The target is a zinc finger DksA/TraR C4-type domain-containing protein.

Target sequence: MDDDGGMTTPDATTARSWIAARRAVVEERLAGVERRLAAVRSARGDWIDEEHDPEGFALTFEWQQAEGLRAEHRAELAELDAAEARVASGGYGICTVCGQPIPAGQLELRPARTVCVACTDR

Starting minibinder sequence: SKRRRLRILQIMVRLMEQIRASEHEDEKDVIADKISEVLLEHISERKKAGDKDKEVAEALAELRQALKDKDWPKAERILRRLVRRLKREL

Predicted structure:
């Protein structure tokens, strides 16, 4: 018996299910981050520029942190779109660095992944 | 090596401490994703080493589920148990 179950690529139905589930999670997180950014903007008008004011400094930090999360989530949504295209074309689930199938657990966690965990440690 | 696997577990402990200290749910969720990524690295290292300990495998499965459930106290308890176990093996 093949004890490594994750050495084959998932079928299209499974891959689409993982992509849809992850998209919903990321969209919810993005909406939360957008609300956080709106709140920070409202607290200091349209801009956070009070570098020498303790409250302004805290709001600048809050803005920068939330903006980083927003960019990360937006990037992941774009990569999920690309993953859906790979499912449709038949190229889904292959590591672009080593050429081997990406283990199923890694795809279930991050379905847009194009590089397996072993190859990302470099 | 067992030392490397221990370091990976300890990184996860520190990330769990960051979840406990966070005041924002969106931050906790992102940190939990990082813990899940590091967990996959630990599992990969176990596989390379040929470690077939069933109790460890069950604990890692329980940890994955606790993270999915956002049961942070349970996830932390399992993780610290794994750290204690691996330290005794060194």
């Amino acid at each position: 018996m093949d004890d490594d179950g994750g050495m084959t690529t998932p079928d299209a139905t499974t891959a689409r299910s993982w992509i849809a589930a992850r998209r919903a999670v990321v969209e919810e997180r993005l909406a939360g981050v957008e609300r956080r950014l709106a709140a920070v903007r409202s607290a200091r008008g349209d801009w956070i520029d009070e570098e020498h004011d303790p409250e302004g400094f805290a709001l600048t930090f809050e803005w920068q942190q939330a903006e980083g999360l927003r960019a990360e989530h937006r990037a992941e949504l774009a990569e999920l779109d690309a993953a859906e295209a790979r499912v449709a074309s038949g190229g889904y689930g292959i590591c672009t660095v080593c050429g081997q199938p990406i283990p199923a657990g890694q795809l279930e966690l991050r379905p847009a992944r194009t590089v397996c965990v072993a190859c990302t440690d470099r | 090596s067992k030392r490397r696997r221990l370091r990976i577990l300890q990184i996860m402990v520190r990330l769990m401490e960051q979840i406990r200290a966070s005041e924002h749910e969106d931050e906790k969720d992102v940190i939990a994703d990082k813990i899940s990524e590091v967990l996959l690295e630990h599992i990969s290292e176990r596989k390379k080493a040929g470690d077939k300990d069933k109790e460890v495998a069950e604990a890692l499965a329980e940890l994955r589920q606790a993270l999915k459930d956002k049961d942070w106290p349970k996830a932390e308890r399992i993780l610290r148990r794994l750290v204690r176990r691996l330290k005794r093996e060194l």

All structures here are predicted, and every binding outcome is computed from their interfaces rather than measured.

What does Ser44His do in the binder's second helix?

Prediction: The candidate outperforms the start in silico and becomes the working design. Ser44 has no consistent partner, whereas histidine rests against target Ala118. The larger ring probably spans a gap that serine cannot.

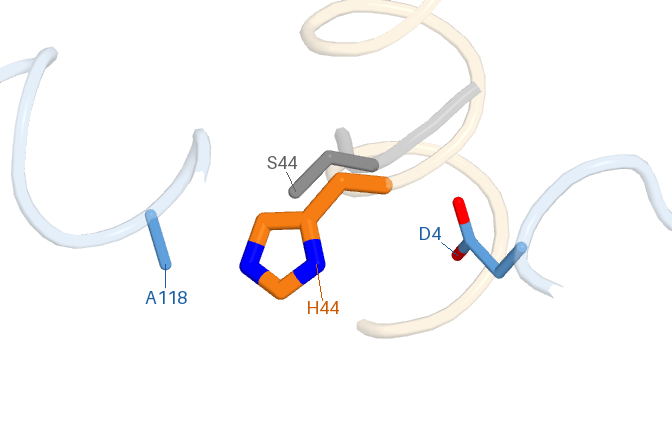
Ser44His is shown with the old side chain in gray, the new one in orange, and target Asp4 and Ala118 in blue. In every panel, a dashed line is a polar contact in that particular model; the text goes by what most predictions agree on, which may be fewer bonds.

How does Val30Lys+Glu41Ile, on the same helix, fare?

Prediction: It is predicted to bind far more weakly. In the working design, Val30 meets target Leu69, and Glu41 lies against target Val117, near Asp121. The candidate has no reliable placement on the target, and the two mutations' effects cannot be separated here.

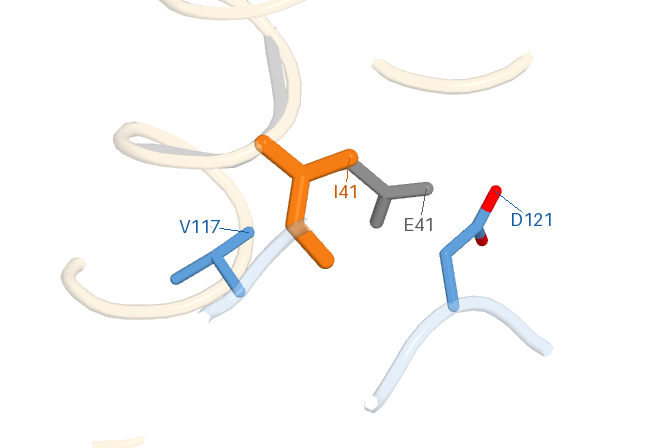
Glu41Ile is overlaid on the working design's pose, beside target Val117 and Asp121.

What follows from Leu40Gln in the second helix?

Prediction: The predicted effect is strongly negative. Leu40 nestles among target Gln106, Leu109 and Val117, and with glutamine no convincing complex emerges. A polar amide likely suits this largely nonpolar patch poorly.

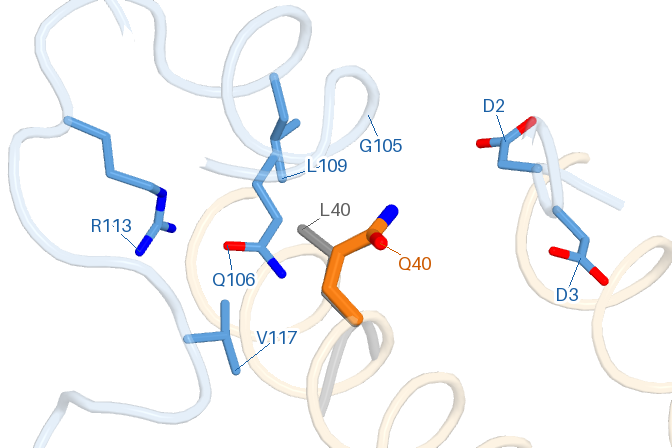
Leu40Gln appears with target residues including Gln106, Leu109 and Val117.

What happens with Lys47Phe+Arg64Met, in the second and third helices?

Prediction: The pair underperforms heavily in silico. Lys47 only grazes target Asp2 and Asp4, as Arg64 does target Asp3, yet the candidate's docking becomes uncertain. Positive charge near the target's acidic N-terminus may matter, though neither mutation can be blamed individually.

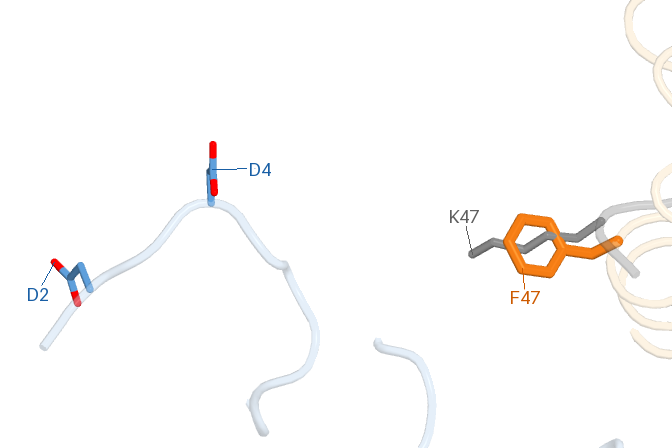
Lys47Phe is drawn near target Asp2 and Asp4.

How does Glu27His, early in the second helix, compare?

Prediction: It is predicted to bind more weakly. Glu27 hydrogen-bonds to target Gln65, while histidine merely brushes Gln65 and Leu69. Binder Asp29 also loses its packing against target Arg29. A new salt bridge from binder Glu37 to target Arg110 apparently does not compensate.

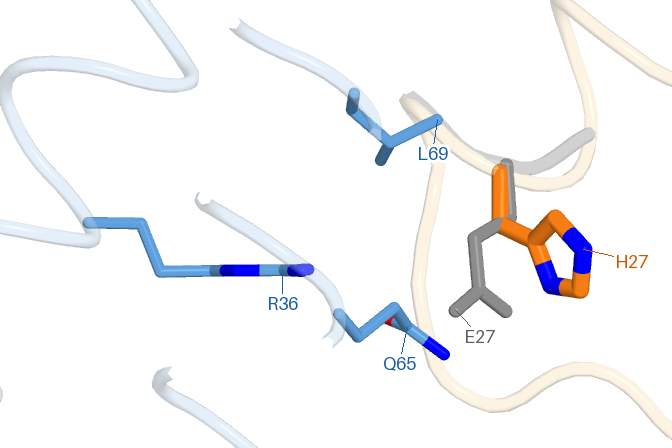
Glu27His is shown with target Arg36, Gln65 and Leu69.

What is the effect of Glu41Gly?

Prediction: The candidate falls far behind the working design in silico. Glycine removes the side chain that lies against target Val117, and no dependable binding arrangement remains. Both lost packing and glycine's tendency to loosen helices could contribute.

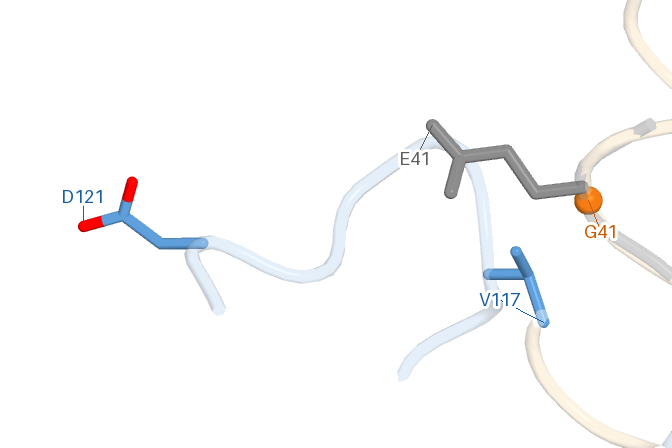
Glu41Gly appears beside target Val117 and Asp121.

And Glu41Ala at the same position?

Prediction: The predicted effect is again strongly negative, with the binder's placement unresolved. Alanine favors helices and removes the like-charge pairing with target Asp121, but neither is enough. The likelier need is a side chain long enough to reach the surface around target Val117.

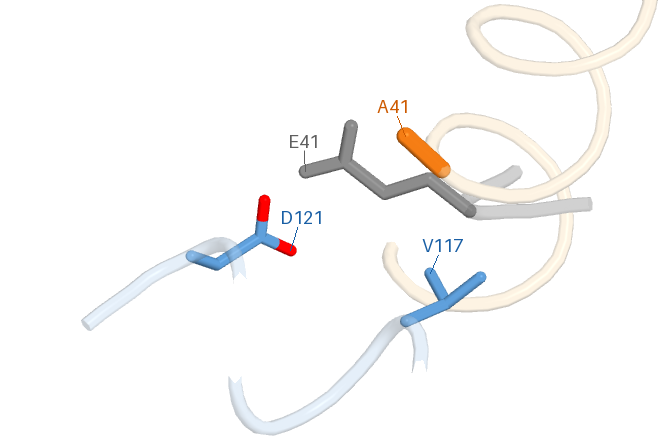
Target Val117 and Asp121 accompany this view of Glu41Ala.

What does Val30Leu do?

Prediction: It underperforms in silico. Leucine keeps valine's contact with target Leu69, but binder His24 loses its hydrogen bonds to target Arg36 and Glu62. The extra bulk may shift the neighboring binder loop.

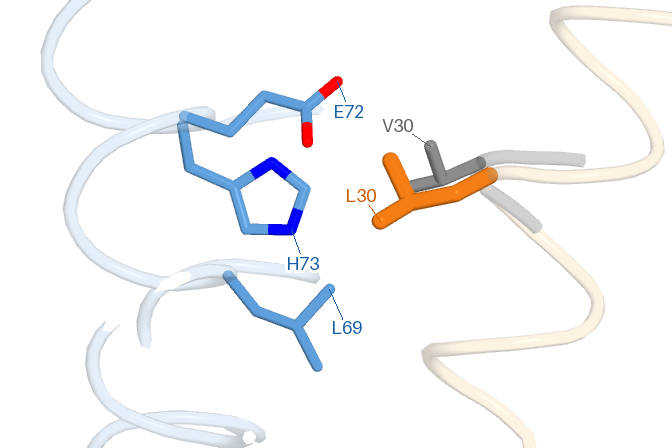
Val30Leu is shown with target Leu69, Glu72 and His73.

How does His24Asn, in the loop before the second helix, fare?

Prediction: Weaker binding is predicted. His24 leans on target Arg36 and hydrogen-bonds to both Arg36 and Glu62, while asparagine keeps only the bond to Arg36. Binder Val30 also loses contact with target Leu69, although binder Glu37 gains a salt bridge to target Arg110. The ring seems to link its partners better than a small amide does.

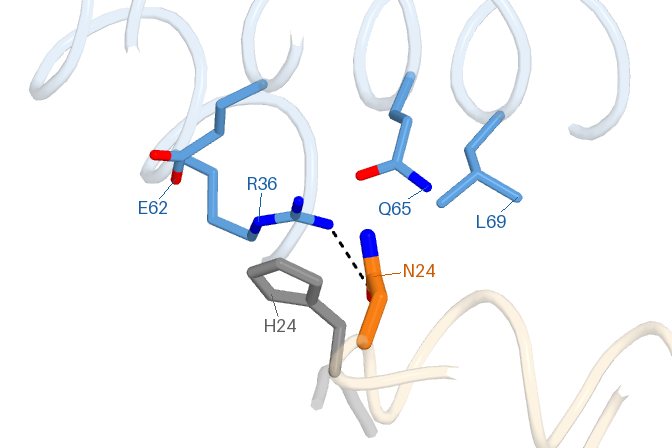
His24Asn appears among target Arg36, Glu62, Gln65 and Leu69.

What happens with Arg64Tyr alone?

Prediction: The candidate is predicted to bind much more weakly, and it has no trustworthy docked structure. Arginine's faint contact with target Asp3 hardly explains so large a change. Longer-range attraction to the acidic N-terminus is one possibility, consistent with the earlier candidate containing Arg64Met.

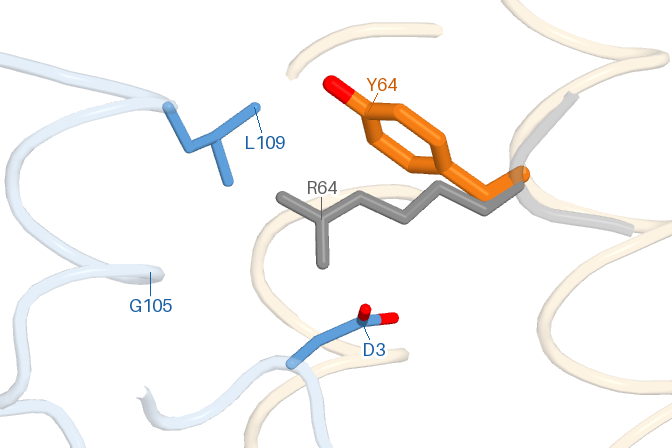
Arg64Tyr is superimposed on the working design's pose, with target Asp3, Gly105 and Leu109.

What follows from Asp29His in the second helix?

Prediction: The predicted effect is negative. Asp29 sits against target Arg29, which histidine scarcely reaches, and binder His24 loses its hydrogen bond to target Arg36. An acidic side chain is plausibly the better neighbor for arginine.

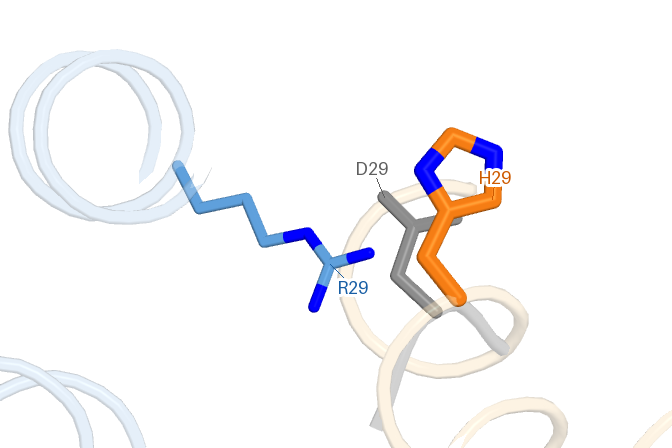
Asp29His is drawn beside target Arg29.

How does Leu40Met compare?

Prediction: It underperforms the working design in silico. Leucine's packing against target Gln106, Leu109 and Val117 gives way to glancing contacts with Asp4, Gly105, Leu109 and Val117. Binder Asp29 and Val30 lose their packing too, and binder Glu37 trades target Arg113 for Arg110. Methionine costs less than glutamine here, suggesting that nonpolar character helps and leucine's branched shape adds to it.

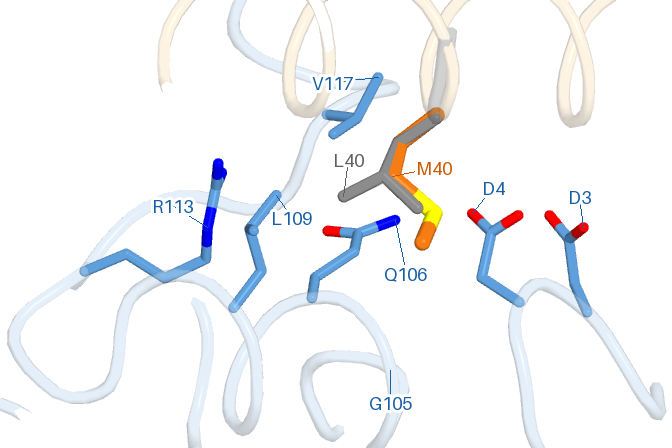
Leu40Met is shown with target residues including Gly105, Gln106, Leu109 and Val117.

What is the effect of Glu41Leu?

Prediction: The candidate is predicted to bind more tightly, so Glu41Leu joins Ser44His in the working design. Glutamate touches target Val117 but puts a negative charge near target Asp121, whereas leucine packs against Asp121 itself. Keeping bulk while removing repulsion would explain why leucine helps where glycine and alanine do not. The gain comes despite binder Asp29 losing its packing against target Arg29.

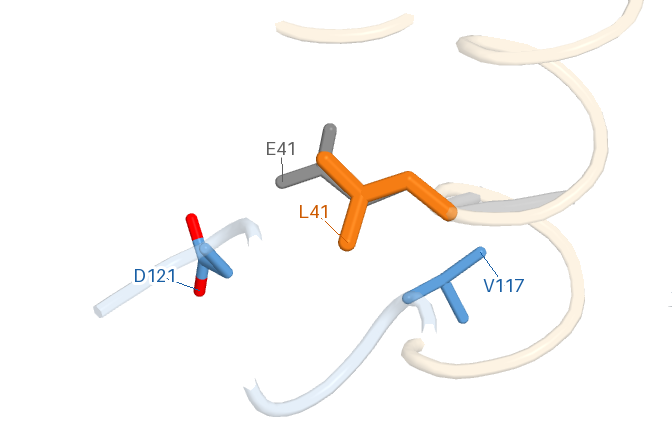
Glu41Leu appears with target Val117 and Asp121.

What does His44Gln do to this working design?

Prediction: The predicted effect is strongly negative. Both side chains contact target Ala118. Binder Glu27 loses its hydrogen bond to target Gln65, but binder Glu27, Glu37 and Leu41 gain contacts with target Arg36, Arg110 and Val117, respectively. These changes do not account for the size of the drop.

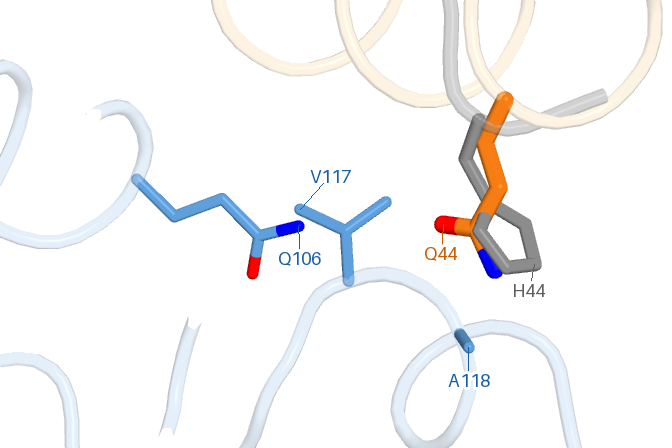
His44Gln is drawn with target Gln106, Val117 and Ala118.

How does Val30Arg fare?

Prediction: It underperforms by a wide margin in silico. Valine lies against target Leu69, while the arginine candidate cannot be placed with any certainty. Together with Val30Leu and the pair containing Val30Lys, this suggests a site suited to a compact, uncharged side chain.

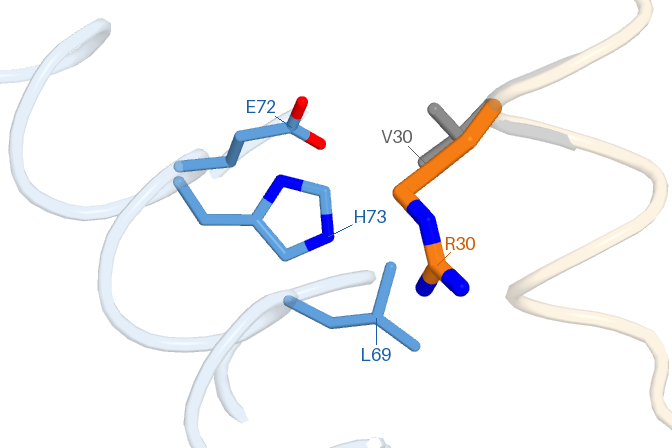
Val30Arg is overlaid on the working design's pose, near target Leu69, Glu72 and His73.

What happens with Leu41Ser?

Prediction: Much weaker binding is predicted. Leucine rests on target Asp121, and serine leaves the complex poorly defined. Like glycine and alanine, it is probably too short for this position.

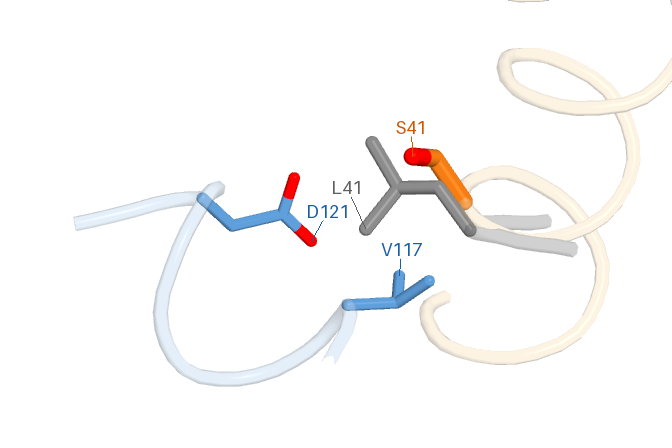
Leu41Ser is shown beside target Val117 and Asp121.

What follows from Asp33Asn in the second helix?

Prediction: The candidate is predicted to bind far more weakly. Asp33 forms salt bridges with target Arg22 and Arg29, and asparagine yields no reliable bound arrangement. Since the two side chains are nearly the same size, lost charge is the likely cause.

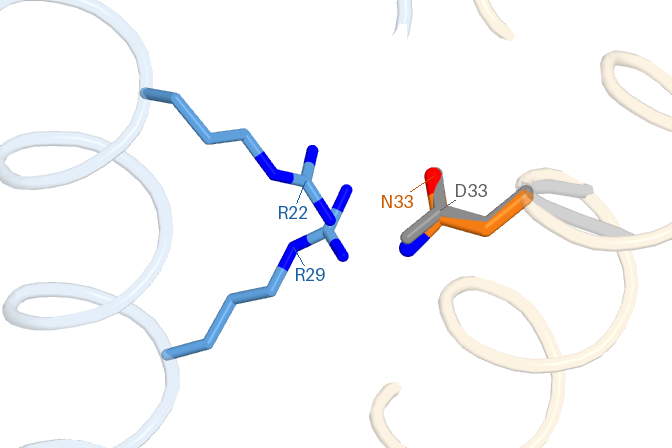
Asp33Asn is superimposed on the working design's pose, with target Arg22 and Arg29.

How does Glu27Val+Ser36Leu, both in the second helix, compare?

Prediction: The predicted effect is positive, and both mutations enter the working design. Val27 packs against target Gln65 in place of glutamate's hydrogen bond, while Leu36 keeps serine's contact with target Leu109 and offers it more nonpolar surface. Better packing may explain the gain, but neither mutation is tested alone.

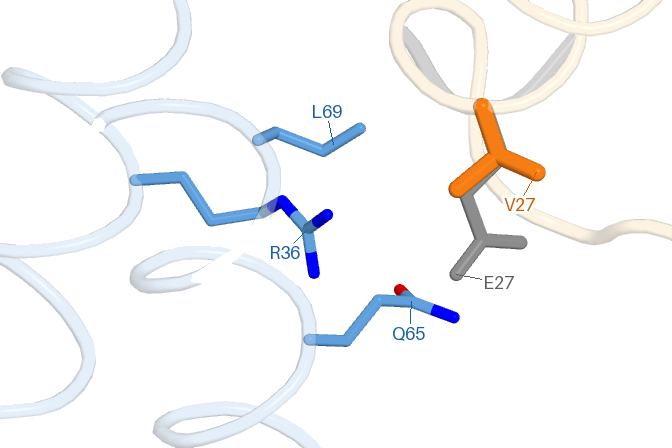
Glu27Val appears with target Arg36, Gln65 and Leu69.

The best design overall carries Glu27Val+Ser36Leu+Glu41Leu+Ser44His. It far outperforms the start in silico, and its interface is modelled with confidence.

Final sequence: SKRRRLRILQIMVRLMEQIRASEHEDVKDVIADKILEVLLLHIHERKKAGDKDKEVAEALAELRQALKDKDWPKAERILRRLVRRLKREL

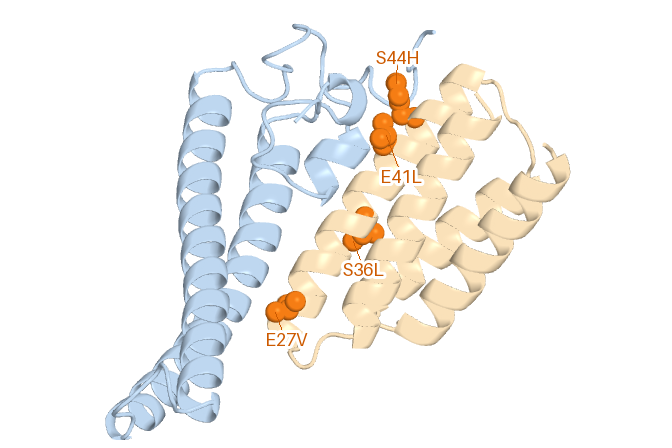
The whole final complex shows the target in pale blue and the binder in pale orange, with side chains that differ from the start as orange spheres.

Against this target, the predictions favor a binder whose second helix combines acidic side chains with nonpolar packing. Binder Asp33 pairs with target Arg22 and Arg29, binder Asp26 with target Arg36, and binder Glu37 with target Arg113, while binder Asp29 lies against target Arg29. Binder Leu40 covers target Gln106 and Leu109. Histidine is preferred at binder position 24, beside target Arg36 and Glu62, and at position 44, against target Ala118. Binder Val27 and Leu36 are favored as a pair. The comparisons also favor compact valine at binder position 30 and bulky, neutral leucine at 41, although neither shows a steady contact in the final model.

The predictions argue against neutralizing binder Asp33, placing small residues at 41, putting larger or positively charged ones at 30, or introducing histidine at 27 or 29. They also disfavor glutamine or methionine at 40, amides in place of His24 or His44, and the tested replacements that remove positive charge near the target's acidic N-terminus.